The target was a 2Fe-2S iron-sulfur cluster-binding protein from Cyanophyceae.

Target sequence: MSVNIKFVLPSGETFLLSGEEGESLLQLKQSYPSELNDLECACEGSLACSTCHVIVDKIHYPMTGEISDEENDMLDLAPKVTATSRLGCQVKLTKQLEGAIFTIPSNNRNTSLSSR

Starting antibody Fv, with the heavy and light chains each numbered sequentially: VH: EVKLVESGGGLVQPGGSLRLSCATSGFILFRRKFAWVRQPPGKALEWLAFISNRGGPDTTDYSASVKGRFTISRDNSQSILYLQMNTLRAEDSATYYCARVSYSSRAAKYWGQGTLVTVSA VL: QVLMTQTPLSLPVSLGDQASISCRSSQSLLDSKGKNFVEWYLQKPGQSPKLLIYKNDKKASGVPDRFSGSGSGTDFTLKISRVEAEDLGVYYCFQSLYGPSTFGGGTKLEIK

Predicted starting complex, target first:
Amino acid sequence: MSVNIKFVLPSGETFLLSGEEGESLLQLKQSYPSELNDLECACEGSLACSTCHVIVDKIHYPMTGEISDEENDMLDLAPKVTATSRLGCQVKLTKQLEGAIFTIPSNNRNTSLSSR
Amino acid sequence: EVKLVESGGGLVQPGGSLRLSCATSGFILFRRKFAWVRQPPGKALEWLAFISNRGGPDTTDYSASVKGRFTISRDNSQSILYLQMNTLRAEDSATYYCARVSYSSRAAKYWGQGTLVTVSA
Amino acid sequence: QVLMTQTPLSLPVSLGDQASISCRSSQSLLDSKGKNFVEWYLQKPGQSPKLLIYKNDKKASGVPDRFSGSGSGTDFTLKISRVEAEDLGVYYCFQSLYGPSTFGGGTKLEIK
């Protein structure tokens, strides 16, 4: 079953993308490498980095599943963490996430373009 | 690295009020869950109050012994957790601990050193 | 509110003995995923509690292998295979499934 979600890039550009239930946002990046280039995922889901950091909209955040203490420990080291931050490699698509919005924070590439 | 430090304990008369503070460092406070636990001298630990959120407003719960009299809260910008204690009674005399609890359960790995509250005429 | 009943209240031992502490809950602490939400803490005199065991059978970091937790549902046991002097103090069981969470009454582990 496909799930439609939206990504907001550091540039402000947006993409509506389709993934399959059970895929992580890391796996989704592999299907859309050009669109999700800013979602680095350097440690490939090993919880050894924070480069798959996404900010989830407040409506869908509770539906993204359980957060481990290990994920929270890694997010403590991440830039621009919010109350609805997740590591994308830990978030799997479900039908409850239909229409969810994931914002990719600036990671040294879209640095302080403070027009926001 | 993770540090919690309680303050604000002391001597107070029955019926009085007191606010305890828990200064935190080494982690992002607004993503974590916390509790207050007390221990009267020579007696067992008692869980009092819990605070968490899931990306929205804070949620709280309380033991029956303090519900309606005590309020847990936090100031995320200052990294401080609070316990407001009103209508204090002699049986509220105890050492009060703040603790950071696990995200997936209420298990507490990190504890402060405690602050003593004595309620006496 | 879930009642946690700990036995014994006092457990005198000799160093090197095995110690066993029992905890019974008034409600099942087994969740839908098969995990038991029971913790064990040690409190030494003048110190804050220290987490030893979480989710029944998982050791917290830095906890020696001589500590183990077992049980399921409503009946839980903490075992210390060879008691050392640093293990003396008061042990508390704790349920972490239902709010408000609750402690047991404590078991004092002490030298005969």

All the structures and changes in binding described here came from computation, not from experiment.

The first mutant combined heavy R32A and heavy S102R. In the starting design, our baseline, heavy R32 in CDR-H1 lay against the target's N72 and formed salt bridges with D73 and D76, while heavy S102 in CDR-H3 hydrogen-bonded to the target's D69. The modelled interface deteriorated sharply. No reliable bound arrangement emerged, so there were no new contacts to inspect. Alanine could not pair with those helical aspartates, and a new arginine elsewhere evidently did not make up for it, although either mutation could have caused the damage.

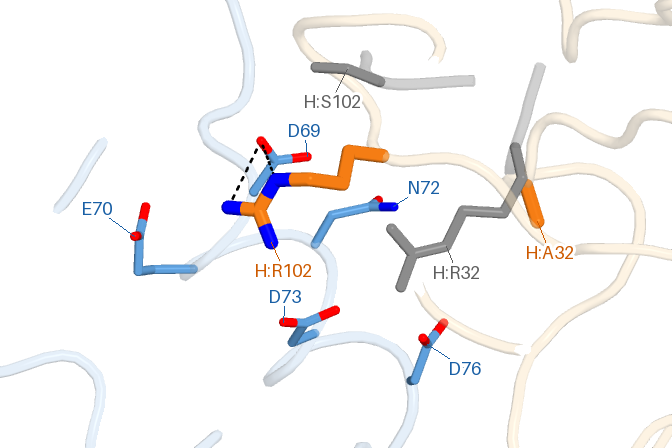
Heavy R32A and S102R are shown near target D69, N72, D73 and D76, with old side chains in gray, new ones in orange and target residues in blue. In every panel, a dashed line is a polar contact in that particular model; some don't hold up in repeat predictions, and the text doesn't count them.

Next came heavy F30T with heavy R32Y. Heavy F30 rested on T82 and A83 in a target loop, and heavy R32 held the salt bridges we just saw. This pair was predicted to be severely damaging. Again, the antibody could not be placed with any certainty. Threonine offers much less nonpolar surface than phenylalanine, and tyrosine lacks arginine's charge. Both mutants so far had removed heavy R32, which suggested that it mattered, but neither had changed it alone.

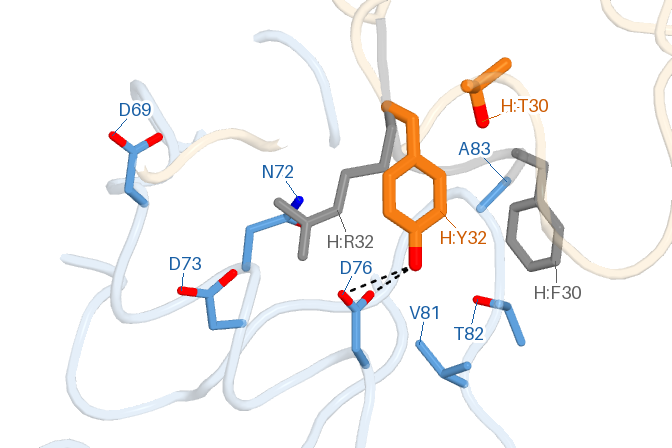
Heavy F30T and R32Y are shown with target N72, D73, D76, T82 and A83.

Heavy R54E was then paired with light D57T. Heavy R54, in CDR-H2, only grazed the target's Y61 and P62, and light D57, in CDR-L2, had no lasting contact with the target. Predicted affinity increased, and this mutant became the baseline. Heavy E54 brushed the target's A83, light T57 stayed out of the interface, and heavy R32 gained a hydrogen bond to the backbone of target N72. The antibody may have settled a little differently, but the contacts at the mutated sites did not explain the gain or reveal which mutation supplied it.

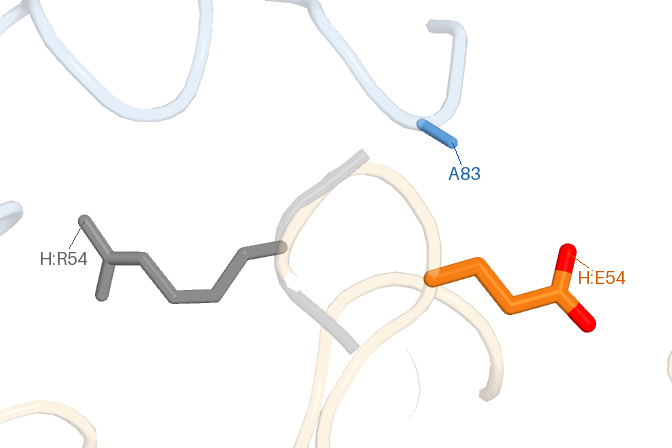
Heavy R54E is shown near target A83, with the old binder laid onto the new pose.

The following mutant carried heavy I28Q and heavy S104G. Heavy I28, in CDR-H1, packed against the target's D76 and V81 and hydrogen-bonded to D76 through its backbone. Heavy S104, in CDR-H3, just reached target E66. Predicted affinity fell. The glutamine added a hydrogen bond to the backbone of D76 but no longer packed on V81, while the glycine remained marginal. Nearby, heavy F30 picked up target V81, and heavy R31 gained target L75 but lost its bond to the backbone of S85. Putting a polar group beside a valine was a plausible cost, though a looser CDR-H3 could also have contributed.

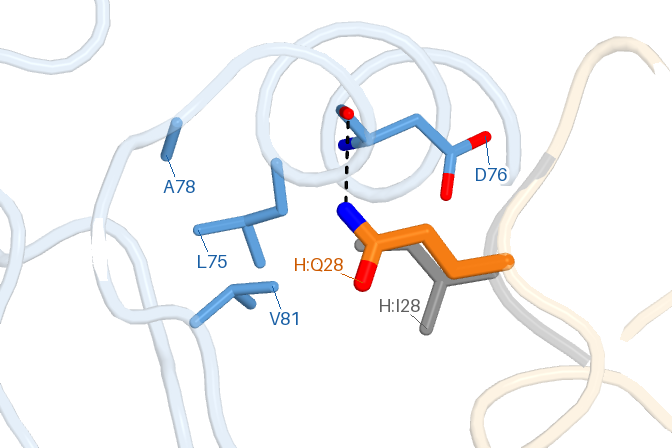
Heavy I28Q is shown with target L75, D76, A78 and V81.

Heavy F30W and heavy R31N altered neighbouring positions in CDR-H1. Heavy F30 sat on the target's T82 and A83. Heavy R31 packed against V81 and S85 and hydrogen-bonded to N72 and to the backbone of T82 and S85. Together, the mutations were predicted to diminish binding drastically, and the model offered no trustworthy complex. Asparagine was probably too short to span arginine's partners, and tryptophan may have been too bulky for its site. The two effects could not be separated.

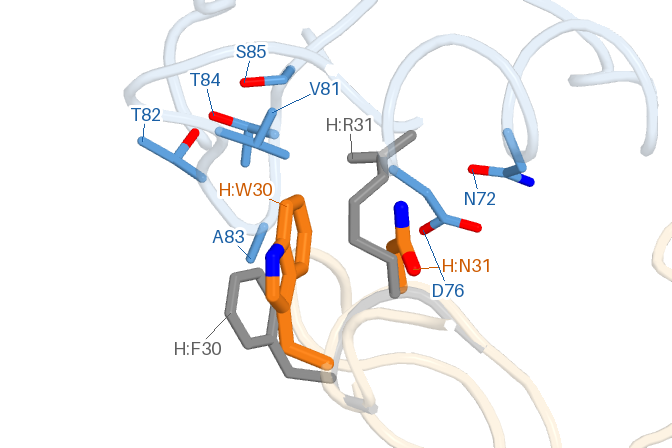
Heavy F30W and R31N, laid onto the earlier design's pose, are shown with target N72, V81, T82, A83 and S85.

Heavy I28T changed only the isoleucine that lay against the target's D76 and V81. Here predicted affinity decreased. Threonine kept the backbone hydrogen bond to D76 and added one from its side chain, but lost the packing on both residues. Heavy F30 and R31 again picked up target V81 and L75, respectively. Like glutamine, threonine had exchanged nonpolar contact for a hydrogen bond, and this time no other mutation was involved. The likely lesson is that a hydrogen bond, which must compete with water, was worth less here than hydrophobic packing.

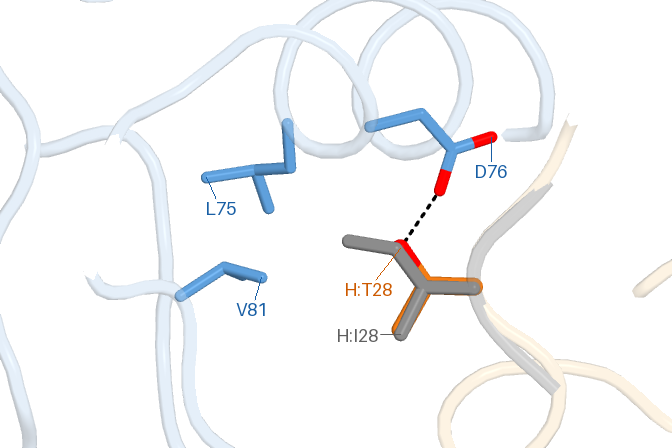
Heavy I28T is shown with target L75, D76 and V81.

In CDR-H2, heavy E54P was combined with heavy G56N. The glutamate had only slight contact with the target's A83, as did the glycine with Y61. The modelled interface deteriorated. Proline still skimmed A83, asparagine found no stable partner, and heavy F30 gained packing on target V81. Such small contact changes explained little. Adding a proline and removing a glycine both restrict a backbone, so the loop's shape may have suffered, or the glutamate itself may have been missed.

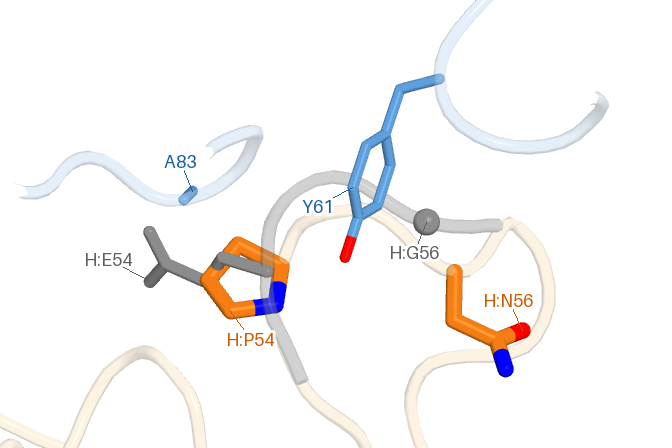
Heavy E54P and G56N are shown near target Y61 and A83.

Another mutant introduced heavy G55M and heavy S104R. Heavy G55 lay at the fringe of the target's Y61, P62, A83 and T84, and heavy S104 at the fringe of E66. The pair was predicted to be tolerated, with no clear gain, so the baseline stood. Yet there were plenty of new contacts. Methionine packed on target K58, A83 and T84, and arginine formed a salt bridge with E66 and leaned on S68. Heavy E54 also packed on A83, and heavy R100 paired with target D73. Perhaps these contacts only repaid the cost of immobilizing long side chains and stripping away their water.

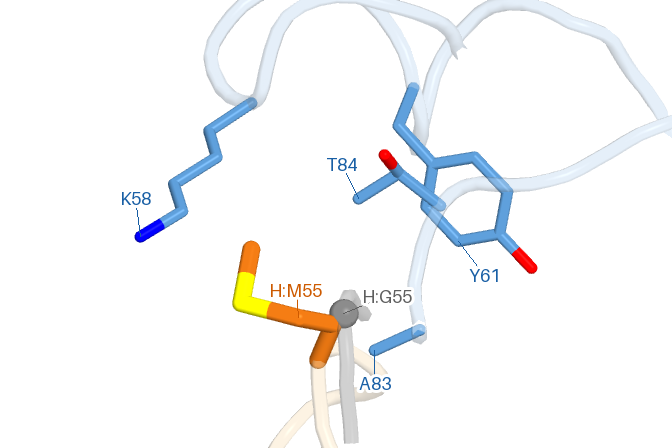
Heavy G55M is shown with target K58, Y61, A83 and T84.

Heavy F27W enlarged an aromatic residue in CDR-H1 that made only glancing contact with the target's D76. The mutation was predicted to diminish binding. Tryptophan touched D76 just as lightly, so the contacts offered no explanation. One possibility is that the larger ring disturbed the loop carrying heavy I28, F30, R31 and R32.

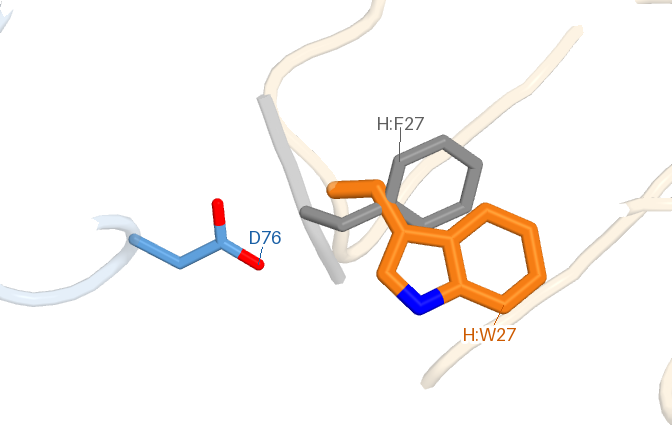
Heavy F27W is shown near target D76.

Heavy Y103S replaced a large residue in CDR-H3 with a small one. The tyrosine hydrogen-bonded to the target's Y61, packed against I67 and N72, and bonded to D69 through its backbone. Predicted affinity rose substantially, and this became the new baseline. Serine kept that backbone bond, and its hydroxyl reached the side chain of D69 and the backbone of both I67 and D69. A short polar residue apparently fitted close against the target where a loop runs into the acidic helix, a place the ring may have crowded. Because this was a single mutation, the gain could be credited to it.

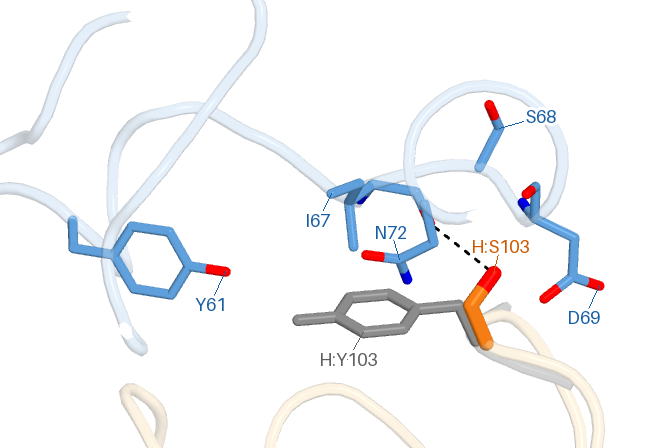
Heavy Y103S is shown with target Y61, I67, S68, D69 and N72.

On that background came heavy I28L and heavy N53D. The isoleucine still packed on the target's D76 and V81, while the asparagine, in CDR-H2, scarcely reached Y61. The modelled interface improved, and both mutations were carried forward. Leucine preserved the packing and the backbone bond to D76, and aspartate remained peripheral. Meanwhile, heavy S103 gave up its bonds to the target backbone at I67 and D69, gaining packing on D69 and a hydrogen bond to N72. Leucine's retained contact with V81 fitted a hydrophobic preference at heavy position 28, but the improvement could have come from either mutation.

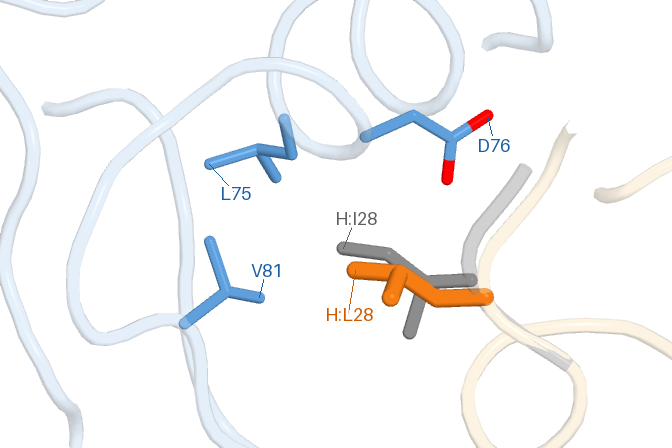
Heavy I28L is shown with target L75, D76 and V81.

Heavy E54Y put an aromatic ring in place of the glutamate that brushed the target's A83. Predicted affinity fell. Tyrosine made no more of that contact than glutamate had, leaving the loss without an obvious structural cause. Glutamate had now featured in better designs than arginine, proline or tyrosine, perhaps through an indirect effect of its charge, although only the tyrosine comparison was a single mutation.

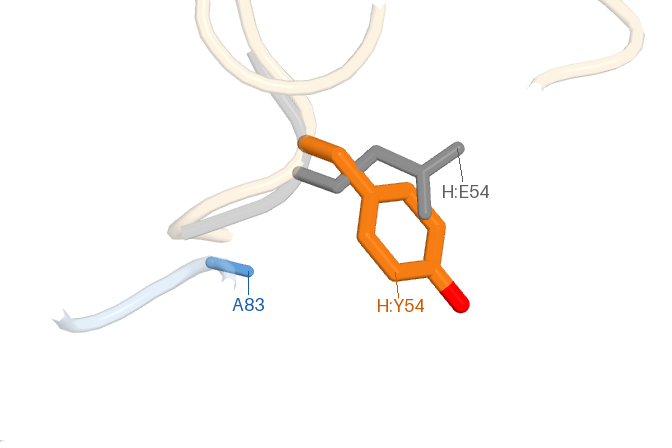
Heavy E54Y is shown near target A83.

Heavy S104T added a methyl group to a serine lying at the edge of the target's E66 and I67. Predicted affinity was essentially unchanged, and the baseline was kept. Threonine did pack against E66, but a little extra contact with a polar loop residue was presumably worth very little.

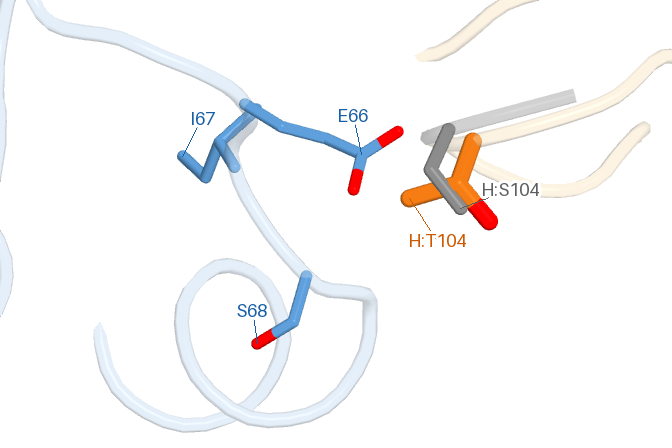
Heavy S104T is shown with target E66, I67 and S68.

With heavy G55A, a methyl group went onto the glycine that skirted the target's Y61, A83 and T84. This was predicted to be tolerated rather than advantageous, and it was not retained. Alanine packed on Y61 and A83. As in the methionine mutant, heavy E54 packed on A83 and heavy R100 formed a salt bridge with target D73. There seemed to be room at this position, but little reward for filling it.

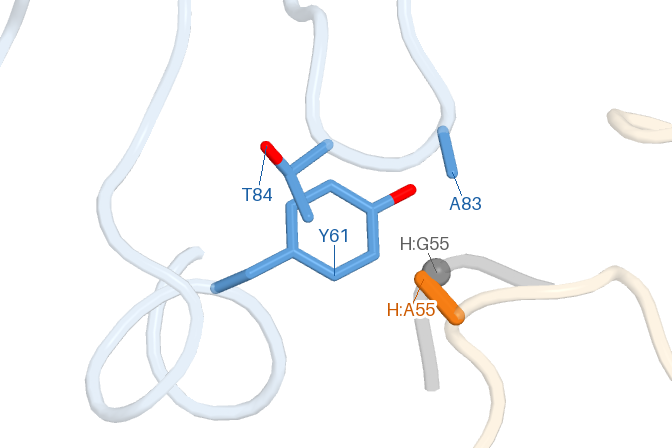
Heavy G55A is shown with target Y61, A83 and T84.

Heavy A108P changed a CDR-H3 residue that had no persistent contact with the target. The modelled interface fared about as well as before, and the baseline stayed. Proline also remained clear of the target, although heavy S102 lost its hydrogen bond to target D69. That bond may have been dispensable, or a stiffer loop may have offset its loss.

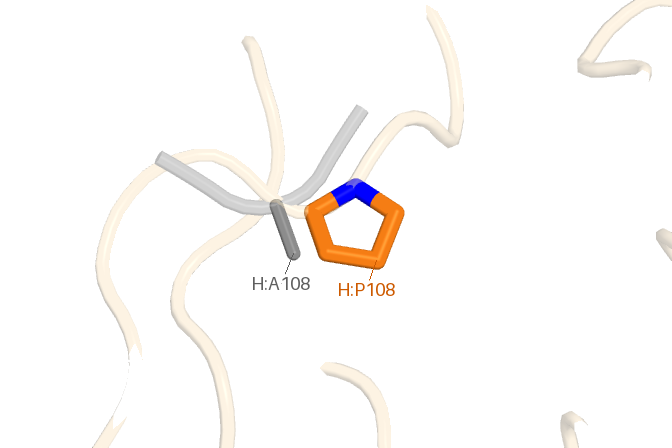
Heavy A108P is shown with no target residue close enough to be drawn.

The best design overall therefore carried heavy I28L, N53D, R54E and Y103S, together with light D57T. Its modelled interface was confidently placed, and its predicted affinity was far higher than at the start.

Final sequence: VH: EVKLVESGGGLVQPGGSLRLSCATSGFLLFRRKFAWVRQPPGKALEWLAFISDEGGPDTTDYSASVKGRFTISRDNSQSILYLQMNTLRAEDSATYYCARVSSSSRAAKYWGQGTLVTVSA VL: QVLMTQTPLSLPVSLGDQASISCRSSQSLLDSKGKNFVEWYLQKPGQSPKLLIYKNTKKASGVPDRFSGSGSGTDFTLKISRVEAEDLGVYYCFQSLYGPSTFGGGTKLEIK

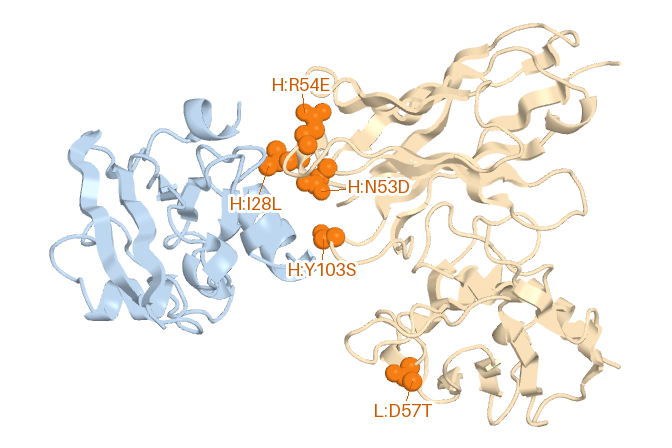
The whole final complex is shown with the target in pale blue, the binder in pale orange and the side chains that differ from the start as orange spheres.

So what did this target want from a binder? The predictions favored an interface carried by the heavy chain, with CDR-H1 and CDR-H3 meeting the acidic helix and its neighbouring loops. They favored arginine at heavy 32, pairing with target D69, D73 and D76, and arginine at heavy 31, reaching N72 and the backbone of T82, A83 and S85. Phenylalanine at heavy 30 covered target V81, T82 and A83. These residues were only ever changed in paired mutations, but every such mutant was predicted to be severely damaging.

The predictions also favored an aliphatic side chain at heavy 28, against target D76 and V81, and above all a small hydroxyl-bearing residue at heavy 103, beside target D69 and N72. Heavy S102 supported the contact with D69, and heavy P57 rested on target P62. Glutamate was preferred at heavy 54, for reasons that remained unclear. The choices to avoid, in these models, were polar residues at heavy 28, tryptophan at heavy 27, and tyrosine at heavy 54 or 103. Extra contacts from heavy 55 and 104 brought no clear predicted benefit.